Nanobody variants against a SiaC family protein

The target was a SiaC family regulatory phosphoprotein domain-containing protein from Bacteroidota.

Target sequence: MSPYVVQGTGETPGVVLDKEVGRFEFTGKSLPEDAKEFYGPILAWFDEYSTATNPQTILKMKMDYFNTASSKMLLEVFERIKTLHEAGSKVVIEWHYHEDDEDMYDAGQDYSDMIGVPFEFVSHQQAMA

Starting nanobody, numbered sequentially rather than by an antibody scheme: AVQLQASGGGFVQPGGSLRLSCAASGFSIDLQAMGWFRQAPGKEREFVSAISTSGGRTYYADSVKGRFTISRDNSKNTVYLQMNSLRAEDTATYYCAAVTIGRSFDSGKAYWGQGTQVTVSS

Here is the predicted structure of the unmutated complex.
Amino acid sequence: MSPYVVQGTGETPGVVLDKEVGRFEFTGKSLPEDAKEFYGPILAWFDEYSTATNPQTILKMKMDYFNTASSKMLLEVFERIKTLHEAGSKVVIEWHYHEDDEDMYDAGQDYSDMIGVPFEFVSHQQAMA
Amino acid sequence: AVQLQASGGGFVQPGGSLRLSCAASGFSIDLQAMGWFRQAPGKEREFVSAISTSGGRTYYADSVKGRFTISRDNSKNTVYLQMNSLRAEDTATYYCAAVTIGRSFDSGKAYWGQGTQVTVSS
């Protein structure tokens, strides 16, 4: 399947979804004008990916910020990861956060509690990109 | 319209109990951290309690630990504050607030409810 690659802007995250390389990554800030429009193709990509997954899927979340609409869409992305996990795939969500950003750390803990797939928390001392 | 409606305040004697409710309308609290703050006349608004989006973590100001309990019921779109062993210094207008996952209450992005008055007096 073809990779899905979107370059980040000041208001939308960078996205890399590449089955062949095994790279699944979000970076930057998410406050798109229409969150359903921005995330719709991403959810569709994961739906297609679910028909023939890699043995392991590591989703790397390197977000600096996301608004309320994005937080709901990210939950939908993580539910796709949960579906892979329930189907028997090995999954991990890598939650990256700046060590001084307790709010981002707490957000990752909340998603972990709600989704129930393995999360790995990775702290950074400064900007992650 | 986005609204948080706090209720359950009133007059109570020292040592008494009250249960505050904060019902959200116009949005779901499912992905919101919820908090209670209070403000006495002539004082700055102060933090009382908060509960994480999942409900798995709760936070309390030192002055209320062991006496107040925050909880949430997402099916009713409501957060609660059970206040036991009330003291005169708990007298204030109590406000609830909501902030999206990944933000703090002082970010300028929090939604604030209308307050409910709690008066603790002999």

All structures and binding outcomes described here were computed predictions, and none was tested by experiment.

Round 1. G102R was computed to be negative for binding relative to the starting design, which served as the first template (the best design so far, on which each variant was built). The edit put a long, positively charged side chain on a glycine in the binder's CDR3. Neither design could be placed reliably on the target, so no contacts explained the decline. The edit was dropped.

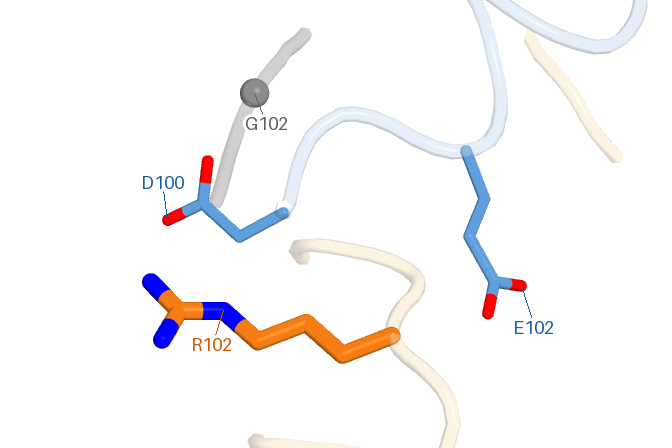
G102R near target Asp100 and Glu102, with the old binder laid onto the new pose, the old residue in gray, the new one in orange and target residues in blue. In every panel, a dashed line is a polar contact in that particular model; only those that persist from model to model count as bonds in the text.

Round 2. Predicted affinity for the T53K variant went down. A short, polar threonine in the binder's CDR2 became a long, cationic lysine. The binding mode was uncertain both before and after the edit, which left the loss without a structural explanation, and the template kept Thr53.

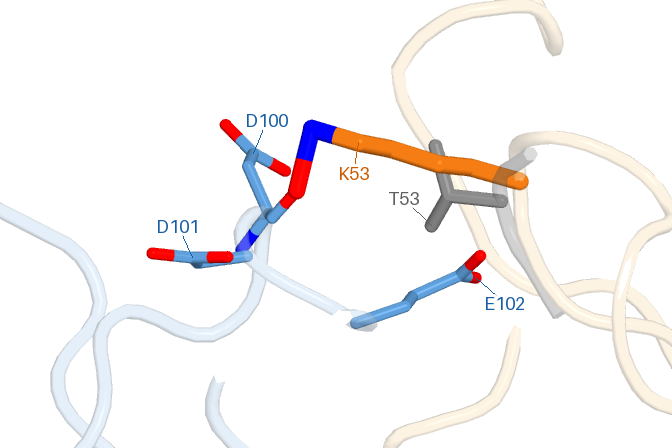
T53K near target Asp100, Asp101 and Glu102, with the old binder laid onto the new pose.

Round 3. Once K109E was made, the binder was predicted to grip the target more tightly than the template did. With this charge reversal in CDR3, the model settled into a defined complex, in which binder Glu109 only grazed target Tyr65. So light a contact hardly accounted for the gain. Removing the lysine may have favored a suitable loop conformation, although this was only an inference. The K109E variant became the template.

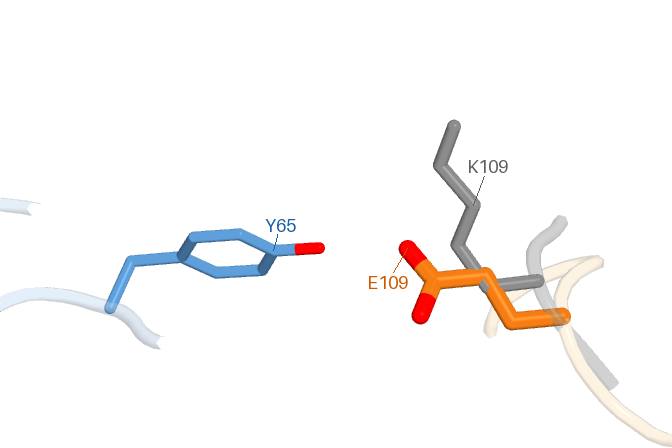
K109E beside target Tyr65.

Round 4. R103L was computed to be strongly negative for binding compared with the template. Arg103, in the binder's CDR3, had lain against target Tyr65 and formed hydrogen bonds to that residue and to the backbone of target Phe66. A leucine side chain could offer a nonpolar surface but no hydrogen bonds, and the variant had no dependable placement. The polar contacts therefore seemed to help anchor CDR3 on this target loop. Arg103 was retained.

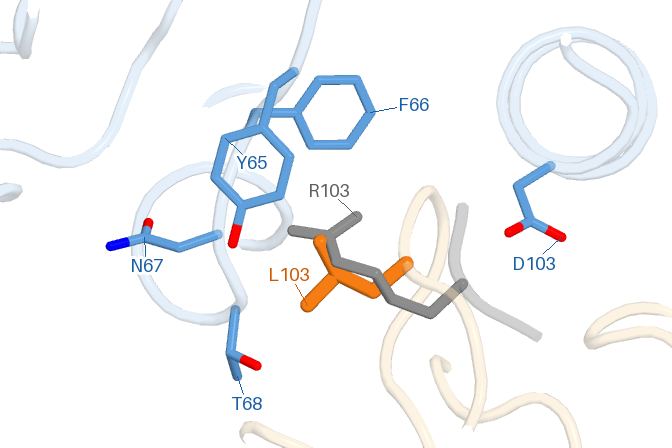
R103L with target Tyr65, Phe66, Asn67, Thr68 and Asp103.

Round 5. For the G102N variant, predicted affinity fell sharply. Binder Gly102 had made only glancing contact with Asp103 and Ala107 on a target helix, yet with asparagine in its place the complex was no longer well defined. As arginine had also fared worse here, the position probably required either the small size of glycine or its unusual backbone freedom. The template was unchanged.

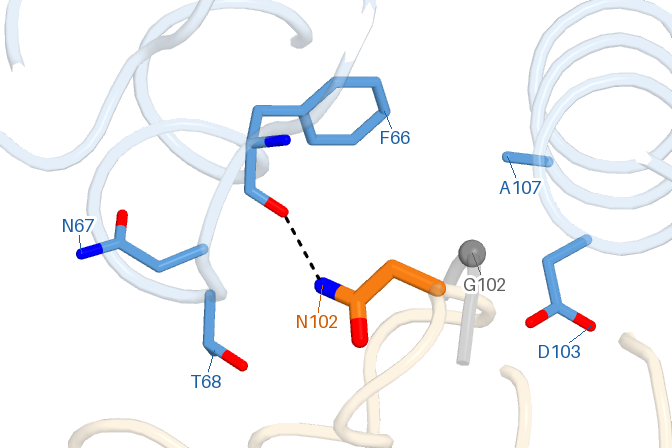
G102N with target Phe66, Asn67, Thr68, Asp103 and Ala107.

Round 6. With I101L, the binder was expected to hold the target more loosely than the template did. Ile101 in CDR3 had nestled against target Ala107, Asp110 and Tyr111, whereas the leucine variant could not be positioned with confidence. Because the two side chains were hydrophobic isomers, the result suggested that the position of the branch mattered on this helical surface. Ile101 was kept.

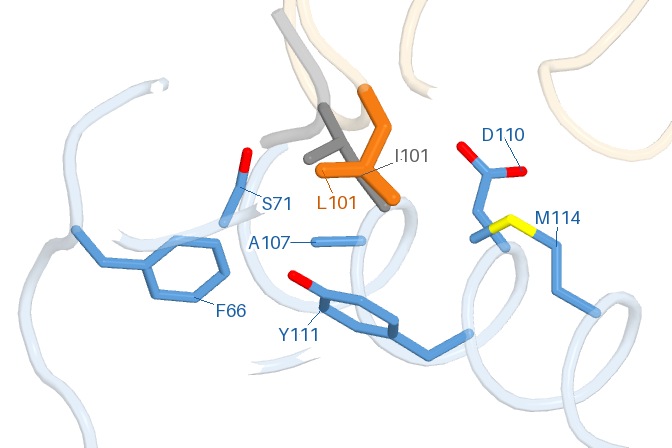
I101L with target Phe66, Ser71, Ala107, Asp110, Tyr111 and Met114.

Round 7. Together, I101L and R103Q were computed to be negative for binding. Binder Leu101 kept the packing against target Ala107, Asp110 and Tyr111 and added a hydrogen bond from its backbone to target Ser71. Binder Gln103 preserved the bond to the target's Phe66 backbone, but gave up Tyr65 and rested on Asn67 and Thr68. Elsewhere, hydrogen bonds appeared from binder Tyr59 to target Asp106 and from binder Glu109 to target Thr68, while binder Thr100 lost its bond to Thr68 and binder Thr53 its packing against target Met114. The new contacts apparently did not compensate for those lost. R103Q was not tested alone, so its own effect remained unclear, and neither edit was carried forward.

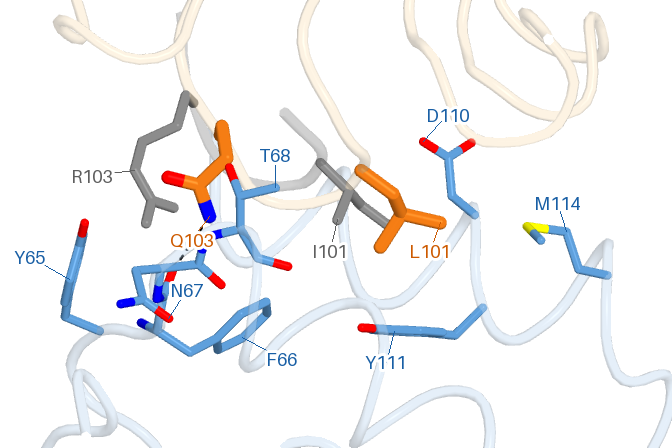
I101L and R103Q with target Tyr65, Phe66, Asn67, Thr68, Asp110, Tyr111 and Met114.

Round 8. Predicted affinity for the variant carrying S52M and R57G decreased. In the binder's CDR2, Ser52 had brushed target Asp110, while Arg57 had formed a salt bridge with that aspartate and a hydrogen bond to the backbone of target Asp106. The variant gave no trustworthy binding mode. Glycine removed a charge suited to this acidic helix, and methionine may have crowded it, but the two effects could not be separated. Both edits were discarded.

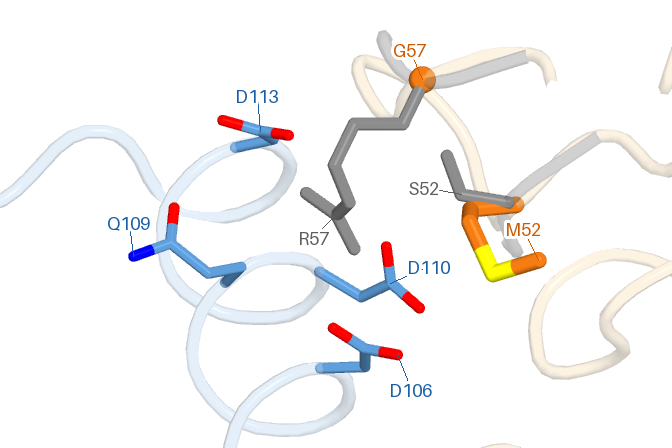
S52M and R57G near target Asp106, Gln109, Asp110 and Asp113, with the variant laid onto the earlier design's pose.

Round 9. Once S52N and R103W were made, the modelled grip was far looser than that of the template. No reliable arrangement remained to compare with the light contact of binder Ser52 with target Asp110, or the hydrogen bonds of binder Arg103 to target Tyr65 and Phe66. A rigid tryptophan was unlikely to reproduce the reach and bonding of arginine, although the larger residue at position 52 could also have been responsible. The template stayed as it was.

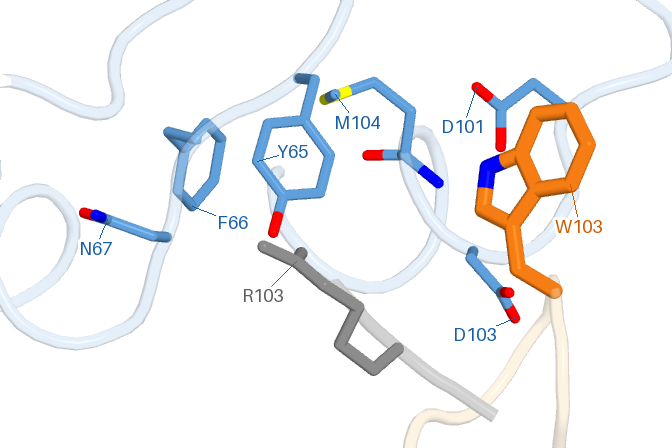
R103W near target Tyr65, Phe66, Asn67, Asp101, Asp103 and Met104, with the variant laid onto the earlier design's pose.

Round 10. Against the template, T53R was computed to be strongly negative for binding. Binder Thr53 had hydrogen-bonded to target Asp110 through both backbone and side chain, and had sat against Asp110 and Met114. With arginine, the binder's placement became uncertain despite the apparent charge match. Taken with the earlier lysine result, this suggested that a long side chain did not fit so close to the helix. The edit was not kept.

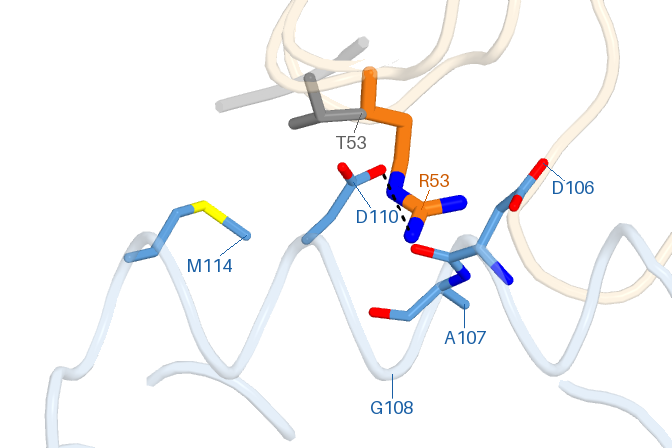
T53R with target Asp106, Ala107, Gly108, Asp110 and Met114.

Round 11. Predicted affinity for the Y59K variant stayed about the same. Tyr59 in the binder's CDR2 had scarcely reached target Asp106, whereas lysine formed a salt bridge with it. At the same time, binder Thr53 lost its packing against target Met114. That loss, or the cost of stripping water from the charged groups, may have offset the new ion pair. The template retained Tyr59.

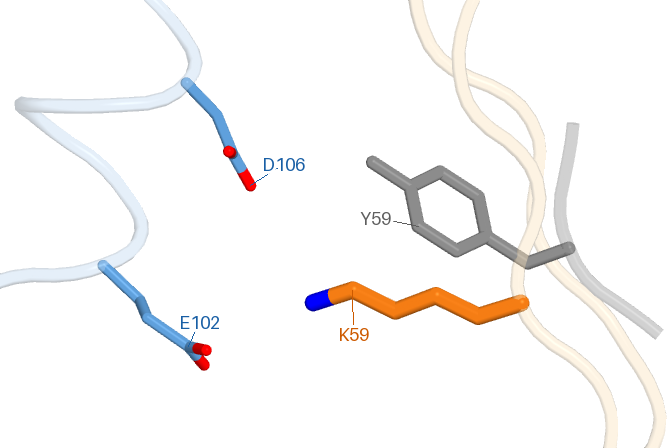
Y59K with target Glu102 and Asp106.

Round 12. With S52G in place, the binder was predicted to hold the target much more loosely than the template did. Binder Ser52 had made only marginal contact with target Asp110, but removing its side chain left the complex poorly defined. The direct contact did not explain a loss of this size. Glycine may have made CDR2 too flexible to present the neighboring residues to the helix. Ser52 was kept.

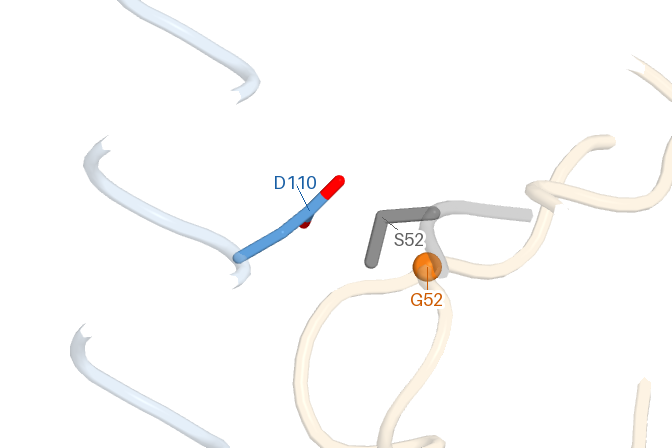
S52G beside target Asp110.

Round 13. E109L was computed to be strongly negative for binding relative to the template. Binder Glu109 had only skimmed target Tyr65, yet the leucine variant had no convincing position on the target. Because leucine also lacked the original positive charge, the benefit of K109E seemed to depend on glutamate itself, perhaps on its charge or its ability to accept hydrogen bonds. Glu109 remained in the template.

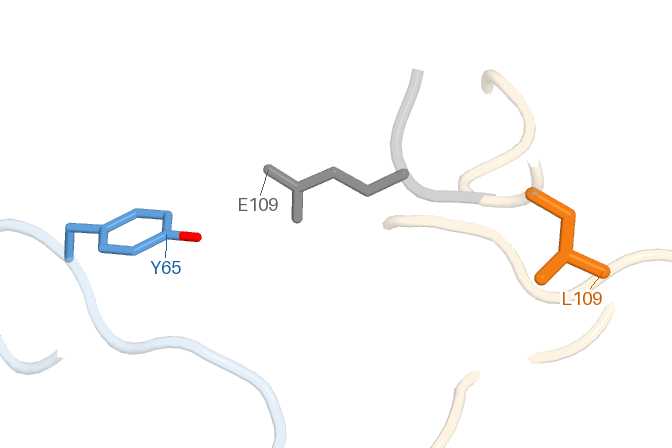
E109L beside target Tyr65, with the variant laid onto the earlier design's pose.

Round 14. Predicted affinity for the variant carrying D30Y and A33K went up. In the binder's CDR1, Asp30 had lightly touched target Met114, and tyrosine extended this faint contact to target Lys72 and Leu75. Binder Ala33 had had no persistent partner, whereas lysine reached target Asp103 and formed a salt bridge. Binder Ser54 meanwhile lost its packing against target Asp113. Both the ion pair and an aromatic ring beside a largely nonpolar patch were plausible contributors, but neither edit was tested alone. Both joined K109E in the new template.

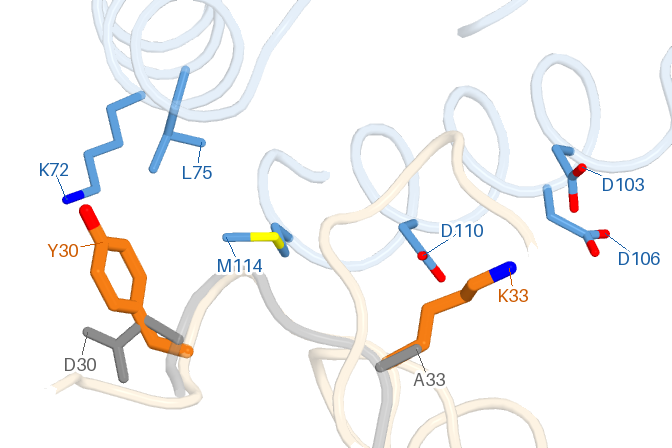
D30Y and A33K with target Lys72, Leu75, Asp103, Asp106, Asp110 and Met114.

Round 15. Once T53A was made, the binder was expected to grip the target far more tightly than the template did. In this template, binder Thr53 had merely rested against target Asp110, without its earlier hydrogen bonds. Ala53 kept the packing and bonded to Asp110 through its backbone. Binder Ser52 and Ser54 also gained hydrogen bonds to that aspartate, Ser54 through both backbone and side chain. The smaller residue probably let CDR2 close around the carboxylate, consistent with the losses for lysine and arginine at this position. T53A was carried forward.

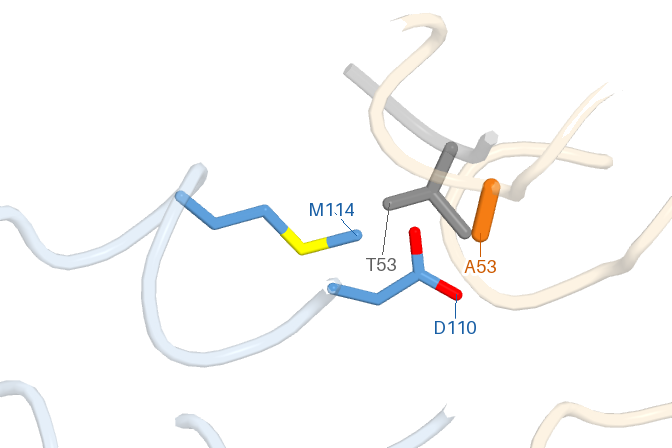
T53A with target Asp110 and Met114.

Round 16. The combination of G102I and E109M was computed to be strongly negative for binding. Binder Gly102 had lain just within reach of target Asp103, Met104 and Ala107, and binder Glu109 by now both hydrogen-bonded to and leaned on target Tyr65. The variant could not be placed reliably. Isoleucine may have crowded the helix or strained the loop, and methionine lacked the carboxylate of glutamate, so either could have caused the loss. Neither edit was adopted.

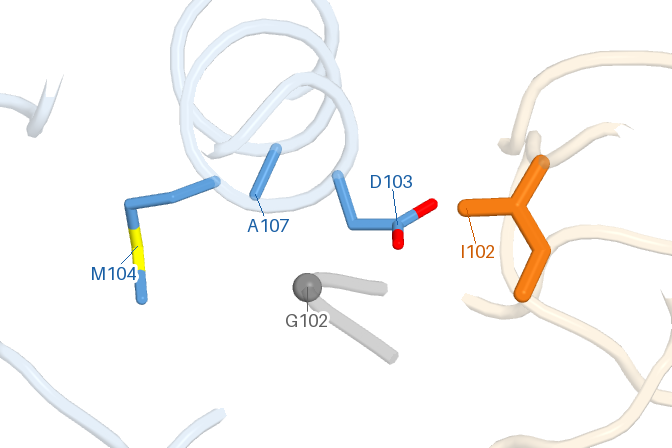
G102I near target Asp103, Met104 and Ala107, with the variant laid onto the earlier design's pose.

The best design overall was that of round 15, which carried D30Y, A33K, T53A and K109E. It had a confidently modelled interface and was predicted to bind far better than the starting nanobody.

Final sequence: AVQLQASGGGFVQPGGSLRLSCAASGFSIYLQKMGWFRQAPGKEREFVSAISASGGRTYYADSVKGRFTISRDNSKNTVYLQMNSLRAEDTATYYCAAVTIGRSFDSGEAYWGQGTQVTVSS

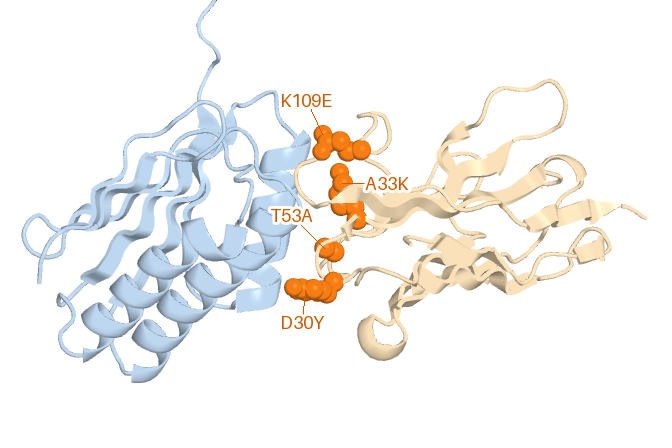
The whole final complex, with the target in pale blue, the binder in pale orange and the side chains that differ from the start as orange spheres.

Overall, the predictions favored a binder that met the target's acidic helix with small residues at close range and long cationic ones from farther away. Binder Ser52, Ala53 and Ser54 surrounded target Asp110 with hydrogen bonds, and Ser54 also bonded to target Asp113. In the final model, binder Lys33 and Arg57 formed salt bridges with target Asp103 and Asp106, respectively. Nonpolar packing came from binder Ile101 against target Phe66, Ala107 and Tyr111, and from binder Tyr30 and Leu31 against target Lys72 and Leu75, with Leu31 also reaching Met114. Binder Thr100 hydrogen-bonded to target Thr68, while binder Arg103 and Glu109 lay against target Tyr65, the glutamate adding a hydrogen bond.

The predictions also favored keeping serine at binder position 52, glycine at 102 and glutamate at 109, even when their contacts looked slight. They disfavored long cationic side chains at 53 and leucine at 101, 103 or 109. Added positive charge was not enough in itself on this acidic surface, since even a new salt bridge from binder position 59 left predicted affinity about the same.